The target is a DUF882 domain-containing protein from Motilimonas.

Target sequence: MAVLNRRKFLFCSGVAAASSVIPNISQASSFVVPSSRILTLTSIHTGETAKCEYHNGDIYLDDGLSELNHICRDFRRNEAAMMDRVLYDKLNAILSKLNAEDASIKIVSGYRSPATNEMLRKRSGGVAKKSYHMKGQAIDFYVEGYSMRDVHKAAMSLRSGGVGRYRDFIHIDTGPTRAWG

Starting minibinder sequence: SLRRELERALFMAKIALYQAESDYREGLEEKGFSPEEVERKVKEVKKKIDKIVKELEDLVEAILS

A model of the two together, with the target as the first chain:
């Protein structure tokens, strides 16, 4: 109940009562009451952690999004960008599928500034000129206490964007739906 | 402790190597290689990275033994 406001509590109570009198209410109970969306992100590079409500069940919250964007910033240049908020919704959905709503997500890479990307391209042939990380449209992460296999399966079940498994992290992006690993 | 320091250094090295694999894949995709060719090329790089990771793991284990 701590995550529900009074209106959501009354709505949930009404749905429960309706299930006692309306035939086939189980199909209606698939209507999920909008709820607060919270993420705990930690940067593996800076050690910074933020636990942020970024959506209150009604609207996205600018302060919460800004704090998550800060954690996901280009740590090499200390530059934040507007991350595609769909990435945060993907992370939240992945945790829900794992029954891990309280788990800490470790950020391996988020935003990559143009300067950082060009530096990496000069040092390693094959780095993309316009990485999804440069667009704020990719996150590499792992979930503390969960295997790469399980997180990958949860991410793939969203059937949206790119999803890749590496030995020590999972990649998600908001590009074409595709998967590897 | 030495163990913790070496284990963290190993973890960060592995992260860097797997991020390099990820960057290579993204570069191939940007260049327009087919999914099949991307997988073939990435598989070859992955073999080399896995070998390097194994060597790093063995080195850390030897130091700590």
């Amino acid at each position: 109940m701590a995550v529900l406001n009074r209106r959501k509590f009354l709505f949930c109570s009404g749905v429960a009562a309706a299930s006692s009198v309306i035939p086939n209410i189980s199909q209606a109970s698939s209507f999920v009451v909008p709820s607060s969306r919270i993420l705990t992100l930690t940067s593996i590079h800076t050690g910074e952690t933020a636990k942020c409500e970024y959506h209150n069940g009604d609207i996205y919250l600018d302060d919460g999004l800004s704090e998550l964007n800060h954690i996901c910033r280009d740590f090499r240049r200390n530059e934040a960008a507007m991350m595609d908020r769909v990435l945060y919704d993907k992370l939240n959905a992945i945790l829900s599928k794992l029954n891990a709503e309280d788990a800490s997500i470790k950020i391996v890479s988020g935003y990559r500034s143009p300067a950082t990307n060009e530096m990496l391209r000069k040092r390693s042939g094959g780095v993309a000129k316009k990485s999804y990380h440069m667009k704020g449209q990719a996150i590499d992460f792992y979930v503390e206490g969960y295997s790469m296999r399980d997180v990958h399966k949860a991410a793939m079940s969203l059937r949206s964007g790119g999803v890749g498994r590496y030995r020590d992290f999972i990649h998600i992006d908001t590009g074409p739906t595709r998967a590897w690993g | 402790s030495l163990r913790r320091e070496l284990e963290r250094a190993l973890f960060m090295a592995k992260i860097a190597l797997y991020q390099a694999e990820s960057d290579y894949r993204e570069g191939l995709e940007e260049k327009g290689f087919s999914p099949e060719e991307v997988e073939r090329k990435v598989k070859e790089v992955k073999k080399k990275i896995d070998k390097i990771v194994k060597e790093l793991e063995d080195l850390v284990e030897a130091i700590l033994s």

All structures and binding effects described here are computed, not measured.

## Variant 1: F11R/E26K

On the binder's first helix, Phe11 rests against target Tyr142 and Asp168, while Glu26 touches target Ala128 and hydrogen-bonds to Ser131 and the Tyr132 backbone. F11R/E26K makes for a far worse predicted binder than the starting design, which remains the reference. No reliable binding mode emerges, plausibly because arginine loses the aromatic packing and lysine cannot accept hydrogen bonds.

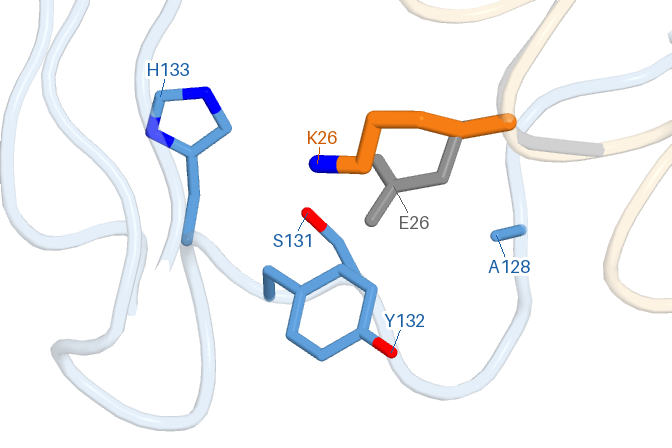
E26K overlaid on the reference pose near target Ala128, Ser131 and Tyr132, with the old side chain gray, the new one orange and target residues blue. Each close-up shows one of several predicted models, with close polar atoms joined by dashes; the text counts only contacts that most of the models share.

## Variant 2: M12S/E21K

Binder Met12 lies against target Ile44, and binder Glu21 against target Tyr166. Modeling suggests that M12S/E21K costs much of the affinity, leaving the binder's placement uncertain. Serine offers little hydrophobic surface, and lysine reverses a charge, so either change could be responsible.

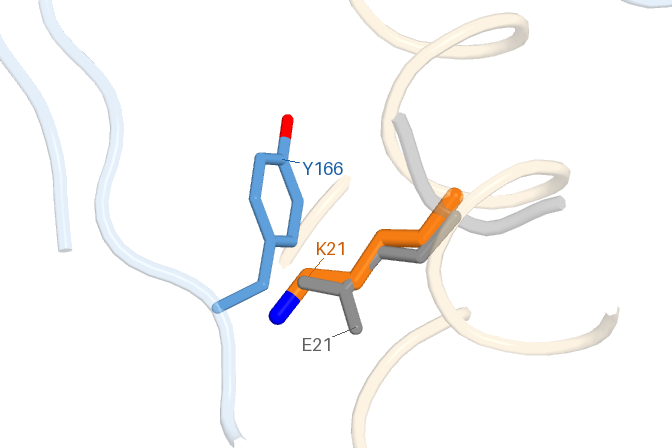
E21K beside target Tyr166.

## Variant 3: R8D/E29Y/E30Y

Binder Arg8 hydrogen-bonds to the target's Ile44 backbone. Farther along the helix, Glu29 forms a salt bridge with target Arg178, and Glu30 hydrogen-bonds to the backbone of target Lys129 and Lys130. R8D/E29Y/E30Y is predicted to bind far less avidly than the reference.

Asp8 makes no lasting contact, while Tyr29 and Tyr30 lean on target Arg178 and Lys130, respectively. Binder Arg25 gains a hydrogen bond to target Tyr166, but binder Glu26 loses touch with target Ala128. The new contacts apparently cannot replace the polar anchors.

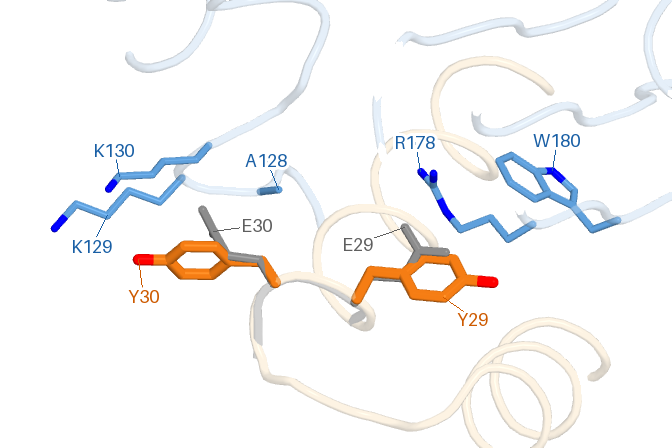
E29Y/E30Y near target Lys129, Lys130 and Arg178.

## Variant 4: Q19Y/S22F

Midway along the first helix, Gln19 touches target Val108 and Phe169, and Ser22 touches target Tyr166. With Q19Y/S22F, predicted binding weakens sharply, and no convincing complex forms. Two added rings may be too bulky here, even among aromatic neighbors.

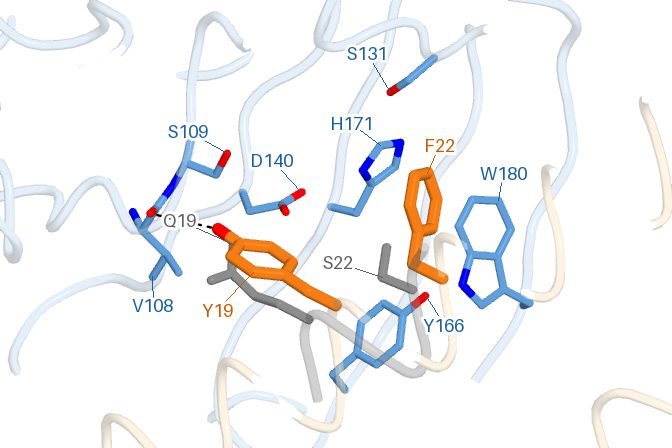
Q19Y/S22F near target Val108, Tyr166 and His171.

## Variant 5: Y18F/Q19L/E61K

Binder Tyr18 lies along target Arg167, Asp168 and Phe169, and binder Gln19 meets target Val108 and Phe169. Glu61, on the second helix, has no regular target partner. Y18F/Q19L/E61K shows greatly reduced binding in the prediction, without a dependable pose. Removing polar groups at 18 and 19 might matter, although neither had an identified hydrogen bond to the target.

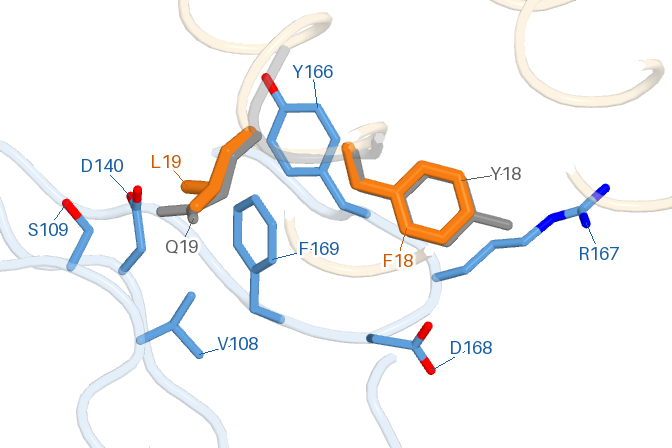
Y18F/Q19L near target Val108, Arg167, Asp168 and Phe169.

## Variant 6: I15W/Y18D

Binder Ile15 nestles against target Ile44, Val108 and Asp168, one turn from binder Tyr18 and its contacts with target Arg167 through Phe169. For I15W/Y18D, the computed result is a large loss in affinity, with no clear docking position. Tryptophan may crowd the hydrophobic patch, while aspartate may repel target Asp168.

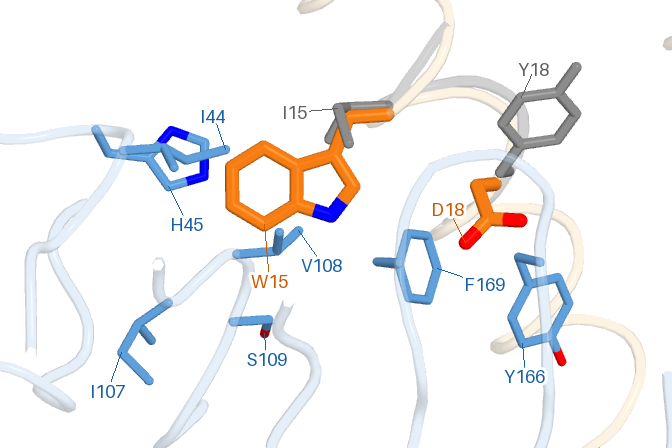
I15W/Y18D overlaid on the reference pose near target Ile44, Val108 and Phe169.

## Variant 7: V42A/V45F

Val42 and Val45 sit on the binder's second helix, neither in sustained contact with the target. V42A/V45F makes for a far better predicted binder and becomes the reference.

Ala42 and Phe45 also stay off the interface, so contacts do not explain the gain. Alanine favors helices more than valine does, and phenylalanine might improve internal packing, so the pair may steady the binder's fold.

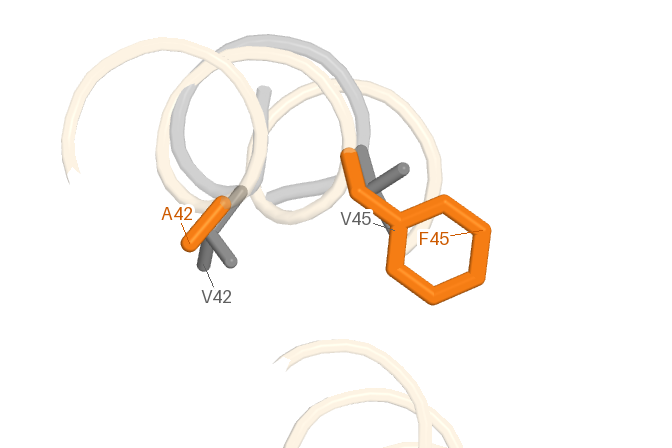
V42A/V45F, with no target residue close enough to draw.

## Variant 8: Y18R/Y24H/E61K

Binder Tyr18 contacts target Arg167 through Phe169, binder Tyr24 grazes target Gly126, and binder Glu61 lacks a consistent partner. Modeling suggests that Y18R/Y24H/E61K gains affinity, and these changes join V42A/V45F in the reference.

Arg18 keeps the tyrosine's packing partners and forms a salt bridge with target Asp168, while binder Lys14 loses its own bridge to that residue. His24 still only brushes the target, and Lys61 makes no lasting contact. The new bridge may outweigh repulsion from nearby target Arg167, though Y18R is not tested alone.

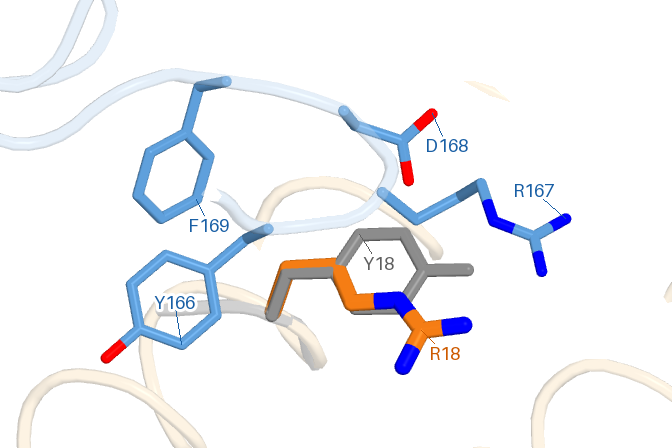
Y18R beside target Arg167, Asp168 and Phe169.

## Variant 9: D23Q/E26S/E30Q

Binder Asp23 forms a salt bridge with target Arg112 and touches Val127, while binder Glu26 and Glu30 hydrogen-bond along target Lys129 through Tyr132. D23Q/E26S/E30Q is expected to bind far less avidly than the reference. Its placement is unresolved, suggesting that neutral polar groups cannot stand in for all three carboxylates at once.

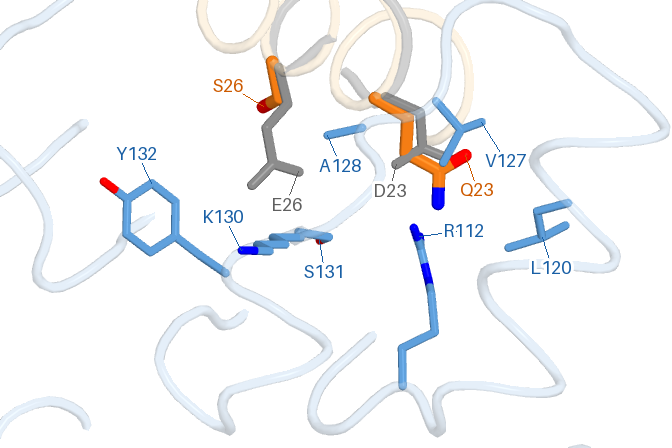
D23Q/E26S overlaid on the reference pose near target Arg112, Val127 and Ser131.

## Variant 10: Q19L/S22F/R25V

Binder Gln19 and Ser22 together cover target Val108, Tyr166 and Phe169, and binder Arg25 rests on target Trp180. With Q19L/S22F/R25V, modeled binding weakens greatly, leaving no trustworthy pose. Phenylalanine may again crowd position 22, and valine probably lacks arginine's reach.

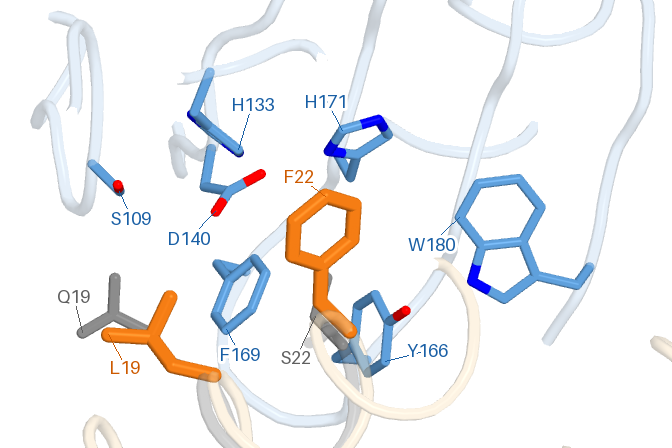
Q19L/S22F near target Tyr166, Phe169 and Trp180.

## Variant 11: F11Y/G27Q/E30W

Binder Phe11 meets target Tyr142, binder Gly27 skims target Gly126 through Ala128, and binder Glu30 holds the same loop's backbone. F11Y/G27Q/E30W shows much poorer predicted binding and no settled arrangement. Larger side chains may obstruct the loop, and tryptophan cannot accept hydrogen bonds as glutamate does.

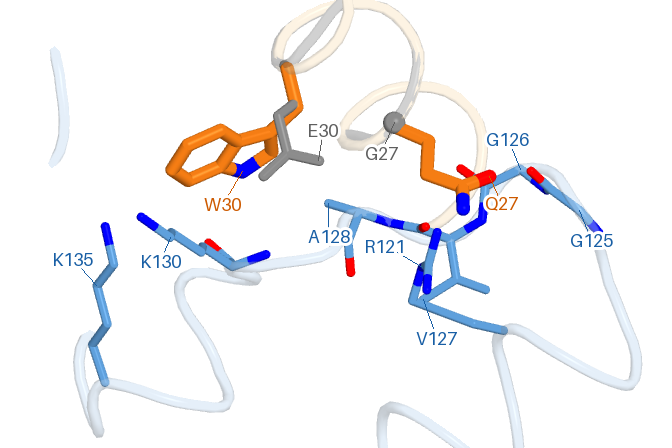
G27Q/E30W overlaid on the reference pose near target Gly126, Val127, Ala128 and Lys130.

## Variant 12: F11Y/E21W/E30D

Binder Phe11 and Glu21 touch target Tyr142 and Tyr166, respectively, while binder Glu30 bonds to the backbone of target Lys129 and Lys130. The prediction for F11Y/E21W/E30D is a steep loss in affinity, with the complex poorly defined. Aspartate keeps the charge but may fall short of the loop, though either aromatic change could also contribute.

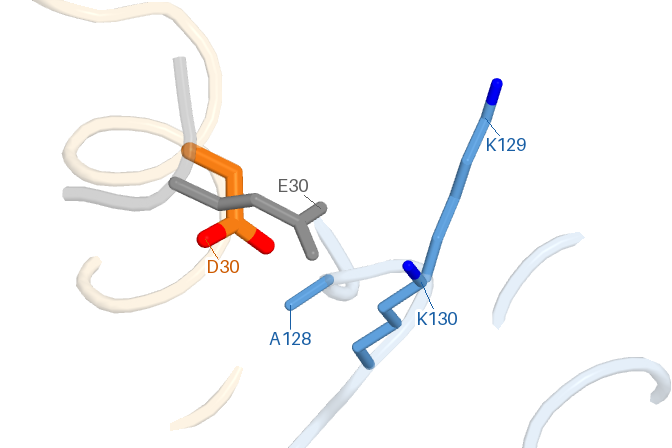
E30D overlaid on the reference pose near target Ala128, Lys129 and Lys130.

## Variant 13: I15F/Q19E/A62E

Binder Ile15 and Gln19 both touch target Val108, while Ala62 on the second helix has no persistent target contact. I15F/Q19E/A62E makes for a far worse predicted binder that cannot be placed reliably. A rigid ring may fit poorly at 15, and a charge at 19 may be costly to bury.

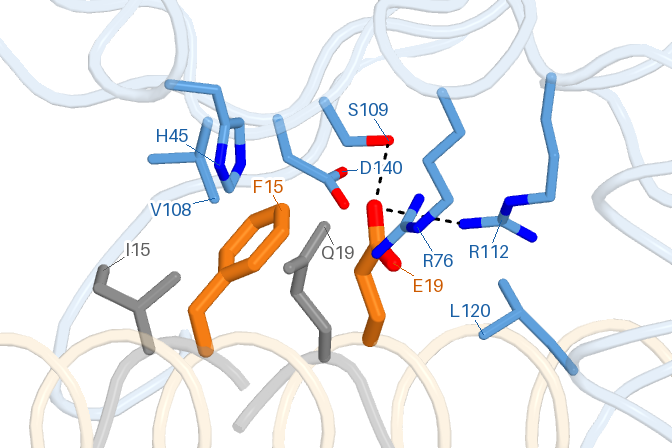
I15F/Q19E near target His45, Val108 and Asp140.

## Variant 14: Q19N/E21Y/D23S

Binder Gln19 and Glu21 between them contact target Val108, Phe169 and Tyr166, and binder Asp23 pairs with target Arg112. Modeling suggests that Q19N/E21Y/D23S loses much of the affinity, with no clear binding mode. Giving up the salt bridge is one plausible cause, and altered packing at 19 and 21 is another.

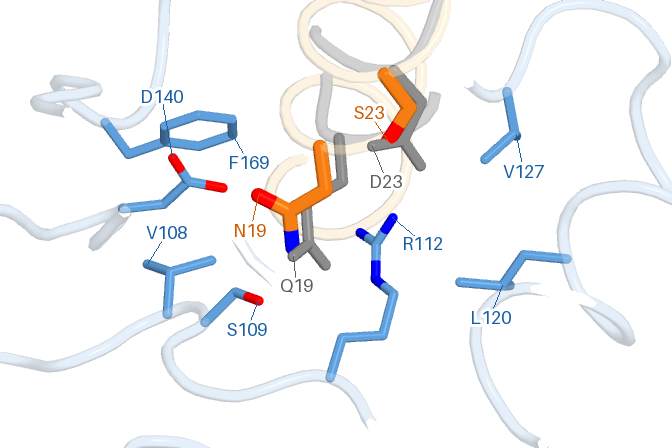
Q19N/D23S overlaid on the reference pose near target Val108, Arg112 and Phe169.

## Variant 15: M12F/K14R/S22R

Binder Met12 touches target Ile44, binder Lys14 now just grazes target Asp168, and binder Ser22 sits against target Tyr166 and Phe169. M12F/K14R/S22R is predicted to bind far less avidly than the reference. Its contacts are uncertain, but arginine, like phenylalanine, may be too large for position 22.

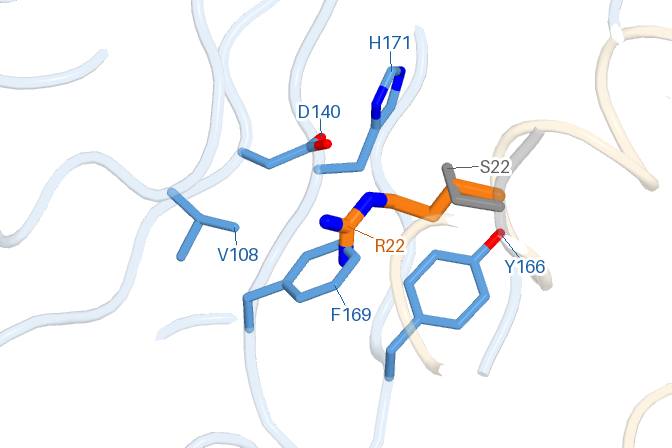
S22R overlaid on the reference pose near target Tyr166, Phe169 and His171.

## Variant 16: F11N/I15R

Binder Phe11 covers target Tyr142, and binder Ile15 covers target Ile44 and Val108. For F11N/I15R, the computed result is a large drop in affinity, without a credible pose. Polar and charged replacements probably suit these hydrophobic contacts poorly.

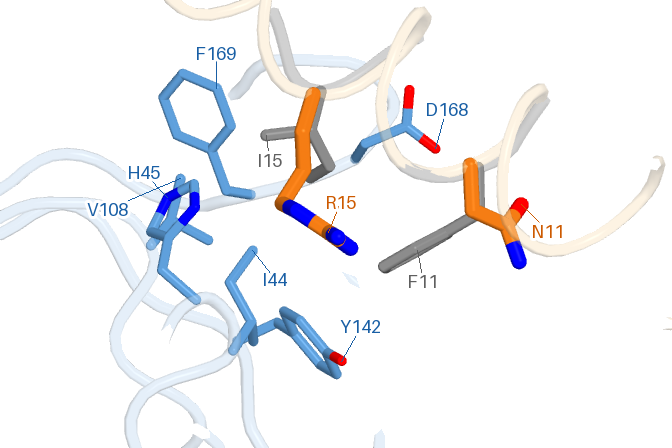
F11N/I15R overlaid on the reference pose near target Ile44, Val108 and Tyr142.

## What this target wants

The best predicted design is variant 8, which carries Y18R/Y24H/V42A/V45F/E61K. It fares far better than the start and has a confidently modeled interface.

Final sequence: SLRRELERALFMAKIALRQAESDHREGLEEKGFSPEEVERKAKEFKKKIDKIVKELEDLVKAILS

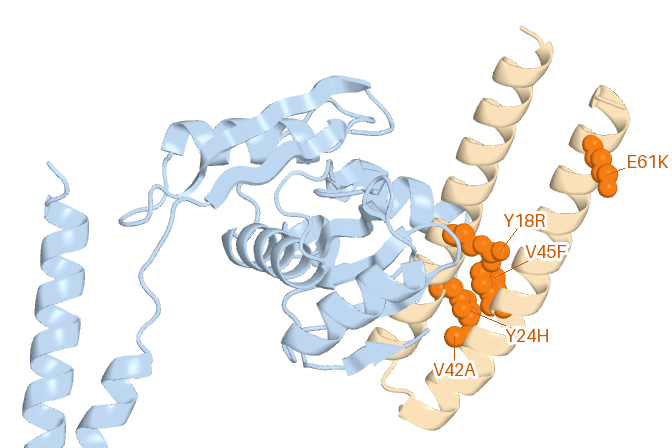
The final complex, with the target pale blue, the binder pale orange and side chains that differ from the start as orange spheres.

The predictions favor an interface carried by the binder's first helix, although the changes come in groups, so individual preferences remain inferences. At one end, hydrophobic Phe11, Met12 and Ile15 cover target Tyr142, Ile44 and Val108, beside a hydrogen bond from binder Arg8 to the target backbone.

In the middle, the favored binder has Arg18 paired with target Asp168, keeps Gln19 and a small Ser22, and lays the long side chains of Glu21 and Arg25 against target Tyr166 and Trp180. The far end is best kept acidic: binder Asp23 and Glu29 pair with target Arg112 and Arg178, while binder Glu26 and Glu30 hydrogen-bond along target Lys129 through Tyr132.

The predictions argue against extra bulk at binder positions 15 and 22, strongly polar replacements in the hydrophobic patch, and removing or shortening the acidic anchors. They favor keeping that face largely intact, backed by Ala42 and Phe45 on the binder's second helix.